# Mutating a helical minibinder against bacterial hemerythrin

The target was a bacterial hemerythrin with this sequence: MAYIDWNESYSVGVKTMDDQHKKLIGMINQLHDAMKEGKGSSEIGSVLSGLSDYTKYHFTAEEKLLKENNYPMLLIQENRHKEFITKLDEFQKDVSSKNLAISLKVRDFLRDWLINHISGEDKKYMKYLNDKGIN

The starting binder was an 80-residue minibinder with this sequence: SEEERRELEEVRREYPLPDEPFLEILVKKKERIRELMREGDEESREEARVIFRSMAILARFHPPFEELIRRFLRELEAEQ

Computed backbone of the complex, before any changes:
Amino acid sequence: MAYIDWNESYSVGVKTMDDQHKKLIGMINQLHDAMKEGKGSSEIGSVLSGLSDYTKYHFTAEEKLLKENNYPMLLIQENRHKEFITKLDEFQKDVSSKNLAISLKVRDFLRDWLINHISGEDKKYMKYLNDKGIN
Amino acid sequence: SEEERRELEEVRREYPLPDEPFLEILVKKKERIRELMREGDEESREEARVIFRSMAILARFHPPFEELIRRFLRELEAEQ
């Protein structure tokens, strides 16, 4: 059993977004596995850095899709994404400077934020995009 | 940097992948590793290893770019 198992209730009705959300979940699971195995801050930092890069890619792809389709709540999505990226950058800095040990709180924050965002803000665009034939 | 821009243009010609900010991220990471390797001190080498491993992780989670990332990692290893 993974730290986060994909649940069909997480689907936002758009295959490419669902696939990218599954990748993000997989990277959070890898962060959990590294912590459980007692990996050092260097290895935890590498996983967090990869997660941060994929998150930026995903948000850019998601925002582009919403912009191309004139999604009315795009600015709210962009603002939420920016806030999360800022937090990820802070976590990466702390690990890279070796001033902060990665804690279960960071892992749990990433899980909670991602699942809440998918189930909340992302789910709101499902009907809008599906009504336009985007799935 | 100008080296990053040149490499990005080469990669785009050789790999007809969708234009994505992800290519820019990969090229920047590759150049950052080169910079750190040129400095040569232990802190710089450790930071380079962190970035190198992050690229290997991305290869597993982003299959359309896996071949490009593996090529970049091989080039960096050959430069040591």
């Amino acid at each position: 059993m993974a730290y986060i198992d994909w649940n069909e209730s997480y689907s936002v009705g758009v295959k490419t977004m669902d696939d990218q959300h599954k990748k993000l979940i997989g990277m959070i699971n890898q962060l959990h596995d590294a912590m459980k195995e007692g990996k050092g801050s260097s290895e935890i930092g590498s996983v967090l850095s990869g997660l941060s890069d994929y998150t930026k890619y995903h948000f850019t792809a998601e925002e582009k899709l919403l912009k191309e389709n004139n999604y009315p709540m795009l600015l709210i999505q962009e603002n939420r994404h920016k806030e999360f990226i800022t937090k990820l950058d802070e976590f990466q800095k702390d690990v890279s400077s070796k001033n902060l040990a990665i804690s279960l709180k960071v892992r749990d924050f990433l899980r909670d934020w991602l699942i809440n965002h998918i189930s909340g803000e992302d789910k709101k665009y499902m009907k809008y995009l599906n009504d336009k034939g985007i799935n | 940097s100008e080296e990053e821009r040149r490499e990005l243009e080469e990669v785009r010609r050789e790999y007809p992948l969708p234009d994505e900010p992800f290519l820019e991220i990969l090229v920047k990471k590759k150049e950052r590793i080169r910079e750190l390797m040129r400095e040569g001190d232990e802190e710089s080498r450790e930071e380079a290893r962190v970035i190198f491993r992050s690229m290997a992780i991305l290869a597993r989670f982003h299959p359309p770019f896996e071949e490009l990332i593996r090529r970049f990692l091989r080039e960096l290893e050959a430069e040591q």

The site lay across neighboring helices of the target. Binder helix 3 ran over a stretch of mostly small target residues (Ser42, Ser46, Val47, Ser49 and Gly50) and reached target Gly26, Met27 and Gln30. Binder helix 2 met target Asp53 and Tyr57, while the loop after helix 3 rested against target Tyr54 and Tyr57.

All structures, and the effect of every mutation on binding, were computed rather than measured. Each mutant was made from the best design so far, called the baseline, and compared with it.

## Valine 50 to histidine

Changing binder valine 50 to histidine seemed to diminish predicted affinity sharply. The valine had rested against target Ser42 and made a backbone hydrogen bond with target Ser46. The mutant could not be placed reliably on the target, perhaps because a rigid, polar ring fitted poorly between closely spaced helices. Valine stayed.

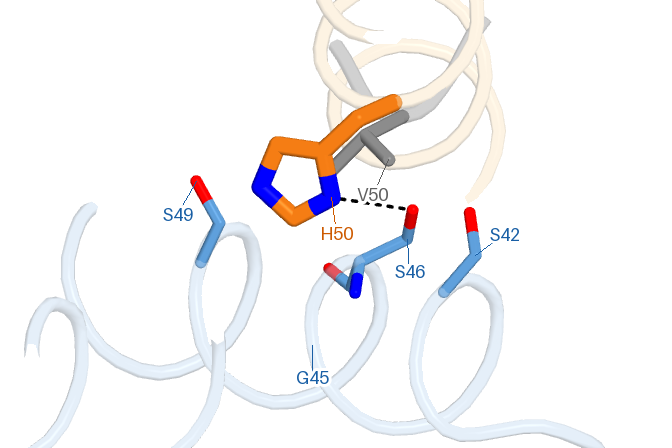
Binder valine 50 to histidine, with the old side chain in gray, the new one in orange, and target Ser42, Gly45, Ser46 and Ser49 in blue. In every panel, a dashed line is a polar contact in that particular model; only those that persist from model to model count as bonds in the text.

## Serine 54 to glycine

The takeaway for binder serine 54 to glycine was that predicted binding improved. The serine had pressed against target Ser46 and Ser49, whereas glycine only grazed these and target Gly50. Binder Ile25 now reached target Lys56, and binder Val50 reached target Gly45, although hydrogen bonds from binder Lys29 and Arg53 to target Ser49 and Ser46 were lost. Removing the side chain probably let the helices settle together more comfortably. This mutant became the baseline.

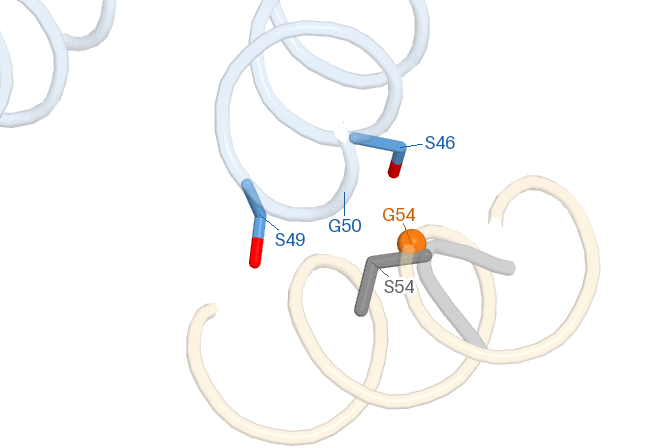
Binder serine 54 to glycine, beside target Ser46, Ser49 and Gly50.

## Phenylalanine 61 to tryptophan

For this binder, changing phenylalanine 61 to tryptophan was predicted to help binding. The phenyl ring had lain against target Gly26, Met27 and Gln30. Tryptophan still covered the glycine and methionine, extended to target Lys23 and hydrogen-bonded to Gln30. A broader ring bearing a hydrogen-bond donor apparently suited this patch with its polar rim. Tryptophan was carried forward.

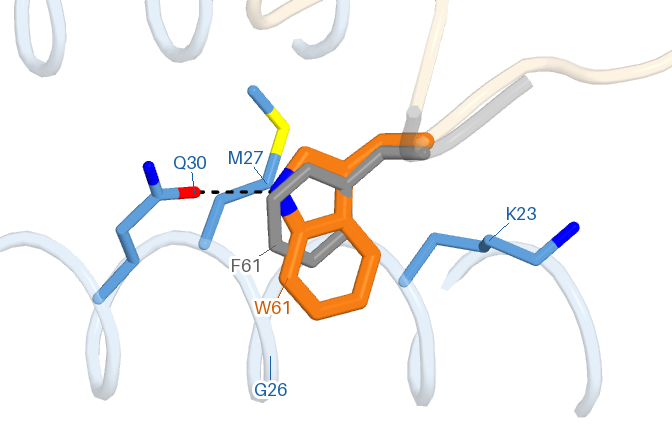
Binder phenylalanine 61 to tryptophan, beside target Lys23, Gly26, Met27 and Gln30.

## Lysine 29 to arginine, valine 50 to isoleucine, histidine 62 to methionine

With lysine 29 changed to arginine, valine 50 to isoleucine and histidine 62 to methionine, the binder's modelled grip tightened. Arginine kept the lysine's salt bridge with target Asp53 and added hydrogen bonds to target Ser49 and Gln92, though it approached the like charge of target Lys56. Isoleucine retained the valine's contacts and also leaned on target Ser46. Methionine took over the histidine's place against target Tyr54 and Tyr57. No single mutation could be credited, and all three entered the baseline.

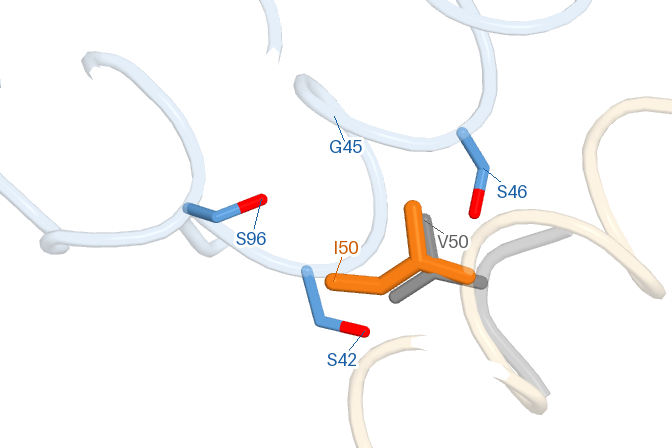
Binder valine 50 to isoleucine, with target Ser42, Gly45, Ser46 and Ser96.

## Phenylalanine 22 to tryptophan

Given binder phenylalanine 22 to tryptophan, the mutant was expected to fall short of the baseline in binding. Both rings lay against target Tyr57, so the extra bulk found no new partner, but the contacts did not explain the decline. Phenylalanine was retained.

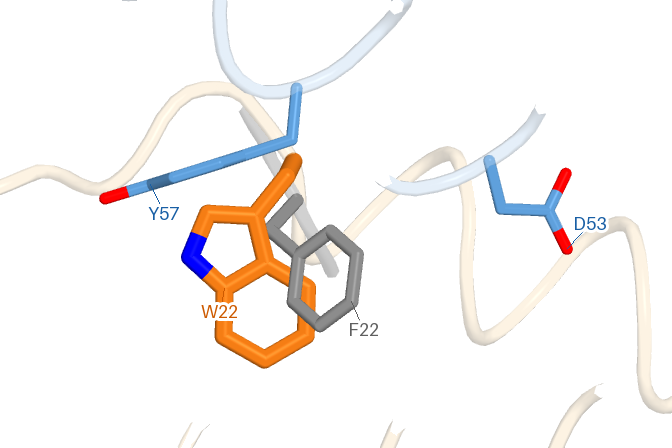
Binder phenylalanine 22 to tryptophan, near target Asp53 and Tyr57.

## Arginine 53 to phenylalanine

Changing binder arginine 53 to phenylalanine seemed to leave predicted affinity essentially intact. A hydrogen bond to target Ser42 gave way to a glancing contact with target Ser46, and binder Ile50 ceased to pack against Ser46. The arginine's hydrogen bond therefore appeared dispensable. The baseline was unchanged.

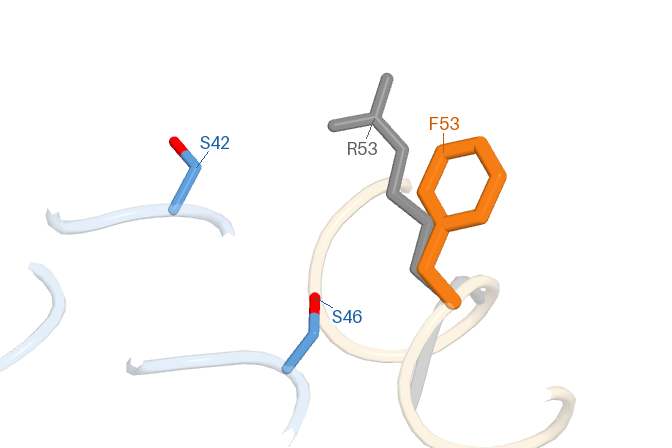
Binder arginine 53 to phenylalanine, near target Ser42 and Ser46.

## Arginine 29 to leucine, glycine 54 to isoleucine, isoleucine 57 to threonine

The upshot of changing binder arginine 29 to leucine, glycine 54 to isoleucine and isoleucine 57 to threonine was that predicted binding deteriorated severely. No dependable complex emerged, leaving only the old contacts as a guide. Leucine could not replace the salt bridge to target Asp53, isoleucine put bulk where glycine had skimmed the target, and threonine offered less nonpolar surface to target Ser46 and Val47. Any of these might have contributed, and none was kept.

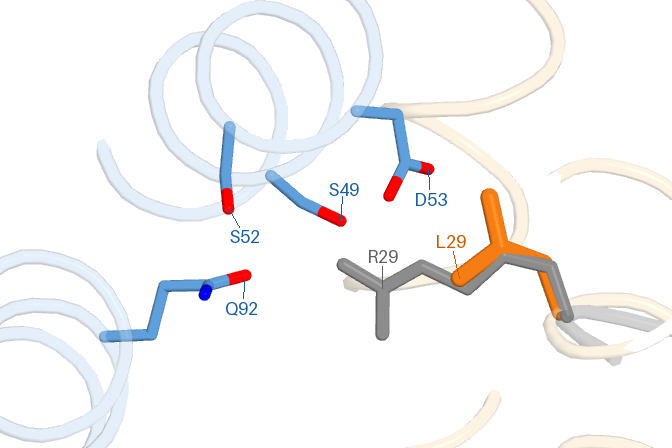
Binder arginine 29 to leucine, with the mutant laid onto the earlier design's pose beside target Ser49, Ser52, Asp53 and Gln92.

## Valine 11 to alanine

For this binder, valine 11 to alanine was computed to be roughly neutral for binding. The position lay in helix 1, and neither residue made a lasting contact with the target. Binder Arg29 no longer sat close to target Lys56, without evident benefit. The mutation was not adopted.

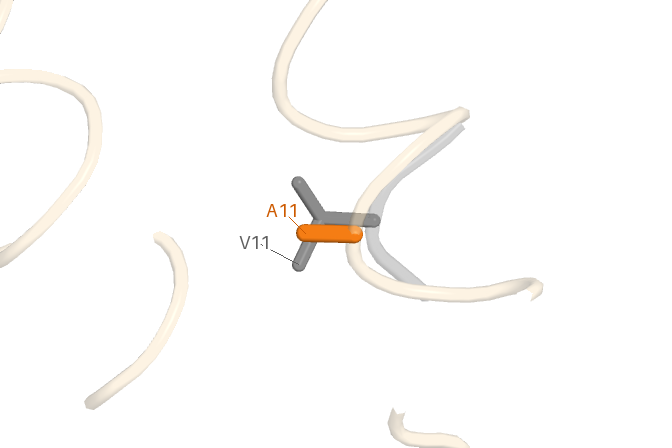
Binder valine 11 to alanine, with no target residue close enough to be drawn.

## Valine 11 to alanine, arginine 60 to tyrosine, tryptophan 61 to phenylalanine

The binder's predicted grip loosened greatly when valine 11 went to alanine, arginine 60 to tyrosine and tryptophan 61 to phenylalanine. The arginine had brushed target Gln30, whereas tyrosine found no consistent partner. Phenylalanine still covered target Gly26 and Met27 but lost the packing against target Lys23 and the hydrogen bond to Gln30. A new contact between binder Asp19 and target Tyr57 did not compensate. Since the alanine had been neutral alone, the other two mutations were the likelier causes. The baseline stood.

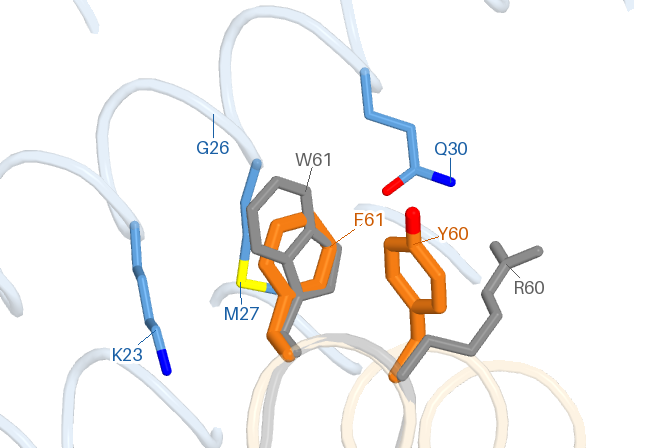
Binder tryptophan 61 to phenylalanine and arginine 60 to tyrosine, with target Lys23, Gly26, Met27 and Gln30.

## Proline 21 to valine, phenylalanine 22 to methionine, glutamate 42 to proline

Given binder proline 21 to valine, phenylalanine 22 to methionine and glutamate 42 to proline, the mutant was expected to surpass the baseline in binding. Valine kept the proline's contact with target Thr60 and added one with target Tyr57, against which methionine replaced phenylalanine. Binder position 42, in helix 3, had no regular partner before or after. Helix 2 may have fitted better around the tyrosine, but the individual effects were not separated. All three were carried forward.

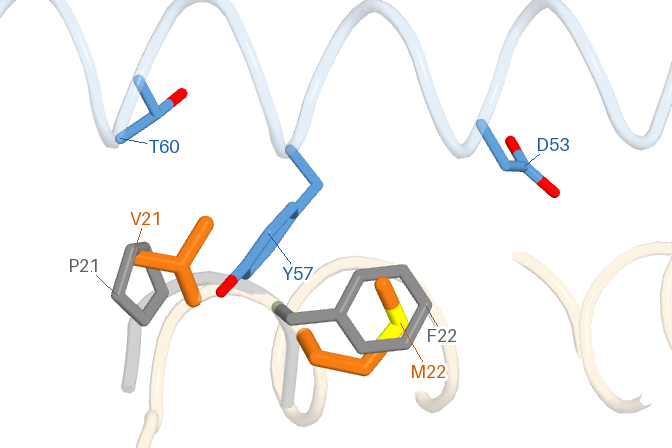
Binder proline 21 to valine and phenylalanine 22 to methionine, with target Asp53, Tyr57 and Thr60.

## Glutamate 46 to methionine, glycine 54 to valine, tryptophan 61 to phenylalanine

Together, binder glutamate 46 to methionine, glycine 54 to valine and tryptophan 61 to phenylalanine seemed to diminish computed affinity drastically. The mutant had no trustworthy placement on the target. It lacked the side chains that had hydrogen-bonded to target Ser42 and Gln30, and it carried a branched residue where glycine had faced target Ser46, Ser49 and Gly50. Crowding there was plausible but unproven. The mutant was set aside.

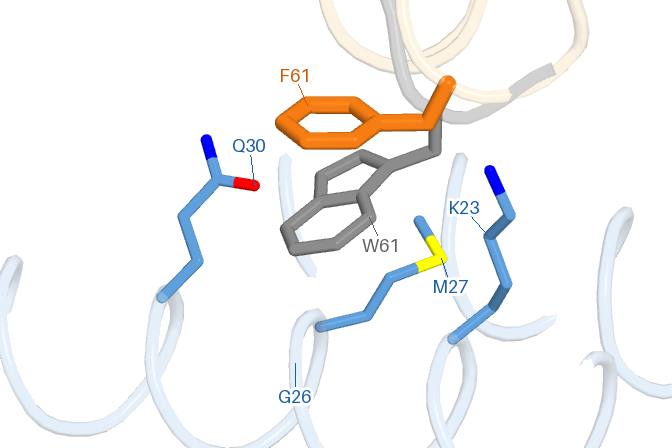
Binder tryptophan 61 to phenylalanine, with the mutant overlaid on the earlier design's pose beside target Lys23, Gly26, Met27 and Gln30.

## Isoleucine 50 to tryptophan, glycine 54 to aspartate, tryptophan 61 to tyrosine

The result of changing binder isoleucine 50 to tryptophan, glycine 54 to aspartate and tryptophan 61 to tyrosine was that predicted binding deteriorated steeply. Again the bound arrangement was uncertain. The isoleucine and glycine had both faced the target helix around Ser46, where a large ring or a buried charge could have been costly. Tyrosine also reduced the ring available to target Gly26 and Met27. These effects could not be told apart here, and the baseline remained.

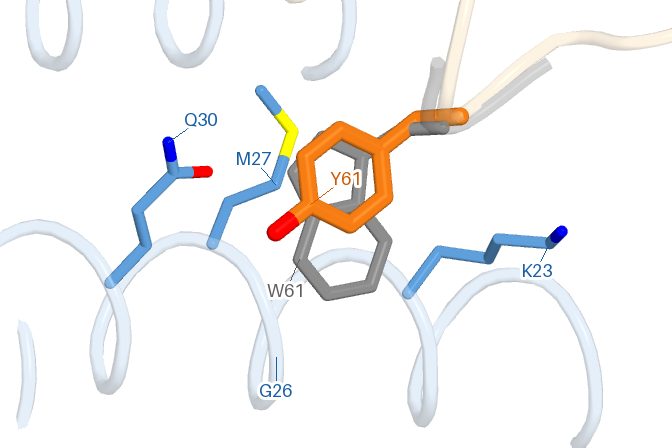
Binder tryptophan 61 to tyrosine, with the mutant overlaid on the earlier design's pose beside target Lys23, Gly26, Met27 and Gln30.

## Isoleucine 50 to tyrosine

For this binder, isoleucine 50 to tyrosine was predicted to hinder binding greatly. Tyrosine still met target Ser42 and Gly45 and reached target Val95, but it lost both the packing and the backbone hydrogen bond with target Ser46. Binder Glu46 also lost its hydrogen bond to target Ser42. As with histidine, a ring here appeared to disturb the seating of helix 3. Isoleucine stayed.

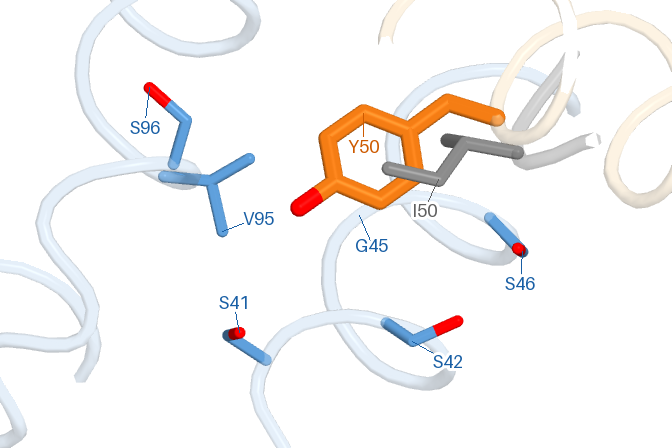
Binder isoleucine 50 to tyrosine, among target Ser41, Ser42, Gly45, Ser46, Val95 and Ser96.

## Proline 18 to leucine

The binder's modelled grip tightened when proline 18 was changed to leucine. Neither residue at this loop position made sustained contact with the target. Binder Val21 stopped packing against target Tyr57, as did binder Ile50 against target Ser46, so the contacts did not explain the gain. Relieving proline's backbone constraint may have let the loop adjust. Leucine joined the baseline.

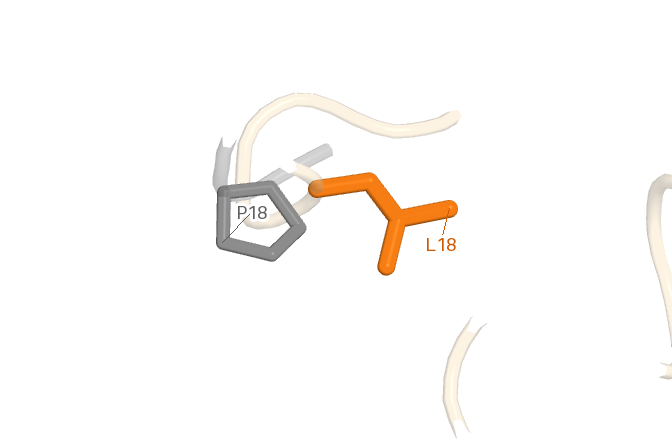
Binder proline 18 to leucine, with no target residue near enough to appear.

## Aspartate 19 to glutamate, isoleucine 57 to tyrosine, tryptophan 61 to phenylalanine

Given binder aspartate 19 to glutamate, isoleucine 57 to tyrosine and tryptophan 61 to phenylalanine, the mutant was expected to bind less well than the baseline. Glutamate kept the aspartate's contact with target Tyr57 and added a hydrogen bond to it. The binder's new tyrosine retained target Val47 but exchanged target Ser46 for Met27 and Gln30. Phenylalanine again gave up the hydrogen bond to target Gln30 and the packing against target Lys23. The losses apparently outweighed the additions, and none of the mutations was kept.

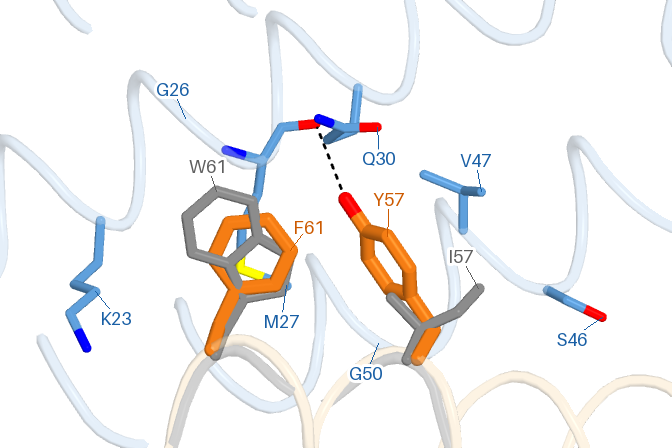
Binder tryptophan 61 to phenylalanine and isoleucine 57 to tyrosine, with target Lys23, Gly26, Met27, Gln30, Ser46, Val47 and Gly50.

## Tryptophan 61 to glutamine

Changing binder tryptophan 61 to glutamine seemed to diminish predicted affinity. Glutamine touched only target Met27, forfeiting the contacts with target Lys23, Gly26 and Gln30. A polar group was apparently insufficient without a ring to cover the patch and hold that group in place. Tryptophan was retained.

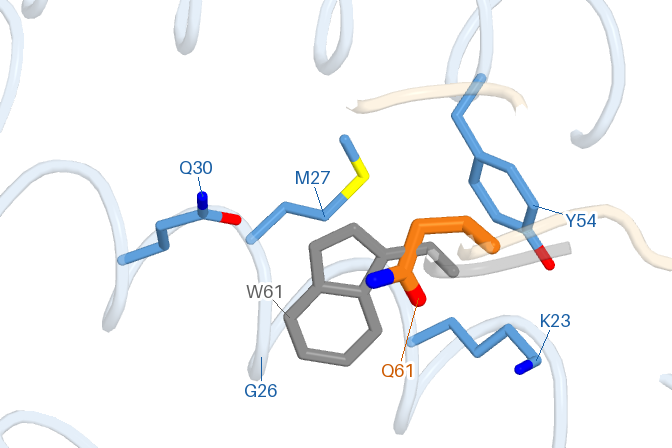
Binder tryptophan 61 to glutamine, with target Lys23, Gly26, Met27, Gln30 and Tyr54.

## Proline 63 to tryptophan

The takeaway for binder proline 63 to tryptophan was that computed binding deteriorated. The proline, at the start of helix 4, had grazed target Lys23, while tryptophan found no stable partner. Binder Ile25 also lost its contact with target Tyr57. Proline may have helped to shape the turn beside the interface, and it stayed.

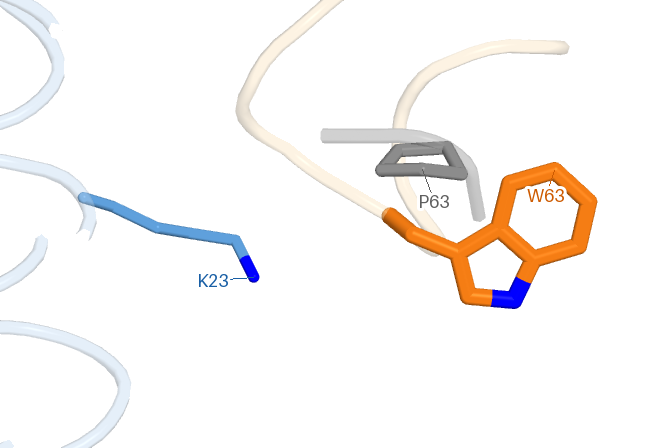
Binder proline 63 to tryptophan, near target Lys23.

## Tryptophan 61 to tyrosine

For this binder, tryptophan 61 to tyrosine was predicted to be about neutral for binding. Tyrosine reproduced the packing against target Lys23, Gly26 and Met27 and the hydrogen bonds to target Lys23 and Gln30, and added one to the backbone of Gly26. This suggested that either polar aromatic could serve, and that the earlier triple mutant containing this mutation had suffered from its changes at binder positions 50 or 54. The baseline kept tryptophan.

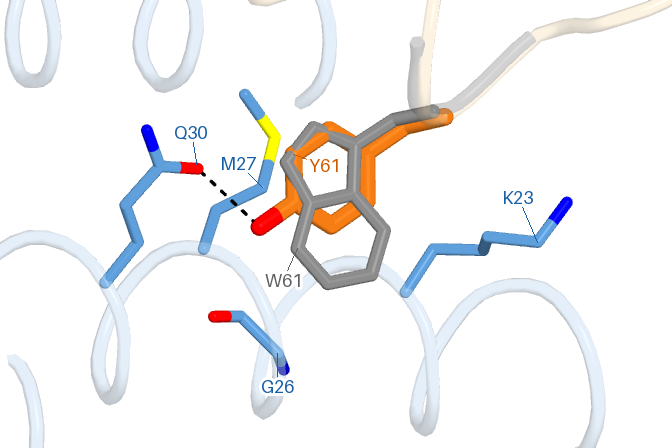
Binder tryptophan 61 to tyrosine, beside target Lys23, Gly26, Met27 and Gln30.

## Glycine 54 to leucine

The binder's predicted grip loosened greatly when glycine 54 was changed to leucine. Where glycine had skimmed target Ser46, Ser49 and Gly50, leucine pressed on Ser46, and the binder shifted. Binder Asp19 and Ile25 left target Tyr57, and binder Val21 left target Thr60, while new contacts formed with target Glu43, Lys56 and Thr60. This single mutation supported the inference that the original arrangement had little room at this position. Glycine stayed.

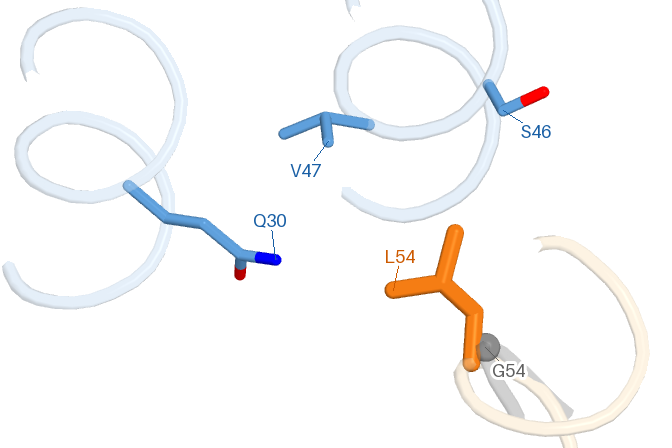
Binder glycine 54 to leucine, with the old binder laid onto the new pose beside target Gln30, Ser46 and Val47.

## The final design

The best design was the baseline established by proline 18 to leucine: SEEERRELEEVRREYPLLDEVMLEILVKRKERIRELMREGDPESREEARIIFRGMAILARWMPPFEELIRRFLRELEAEQ

It also carried proline 21 to valine, phenylalanine 22 to methionine, lysine 29 to arginine, glutamate 42 to proline, valine 50 to isoleucine, serine 54 to glycine, phenylalanine 61 to tryptophan and histidine 62 to methionine. It was predicted to bind far better than the starting design, and its interface was modelled with confidence.

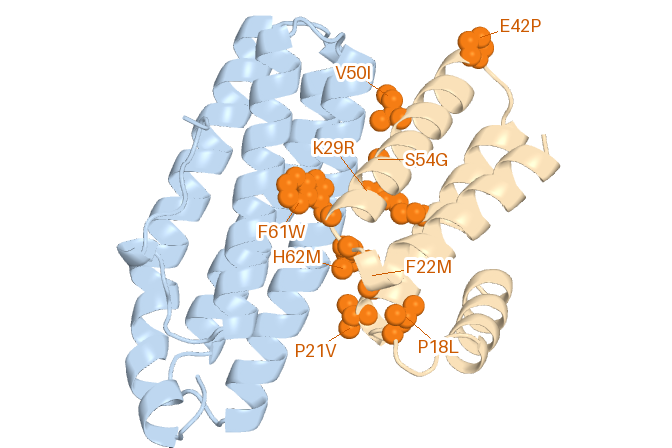
The whole final complex, with the target in pale blue, the binder in pale orange and the side chains that differ from the start as orange spheres.

## What this target wanted from a binder

The predictions favored a helix 3 that lay close against the target's serines and glycines. Glycine did best at binder position 54, flanked by branched aliphatic residues: isoleucine or valine at 50 and isoleucine at 57. At binder position 61 they favored tryptophan or tyrosine, rings able to cover target Lys23, Gly26 and Met27 while hydrogen-bonding to target Gln30.

The rest of the favored interface paired a positive charge at binder position 29 with target Asp53, and binder Glu46 with target Ser42. The nonpolar binder residues Val21, Met22, Ile25, Leu58 and Met62, joined by Asp19, covered target Tyr54, Tyr57 and Thr60. These choices were less certain, having been either present from the start or introduced in groups. Leucine was also favored over proline at binder position 18, outside the contact surface.

The predictions argued against bulk at binder position 54, rings at 50, phenylalanine or glutamine at 61, and tryptophan at 22 or 63. On this surface they favored the smallest residue where the helices came close, and a large, polar aromatic where there was a patch to cover.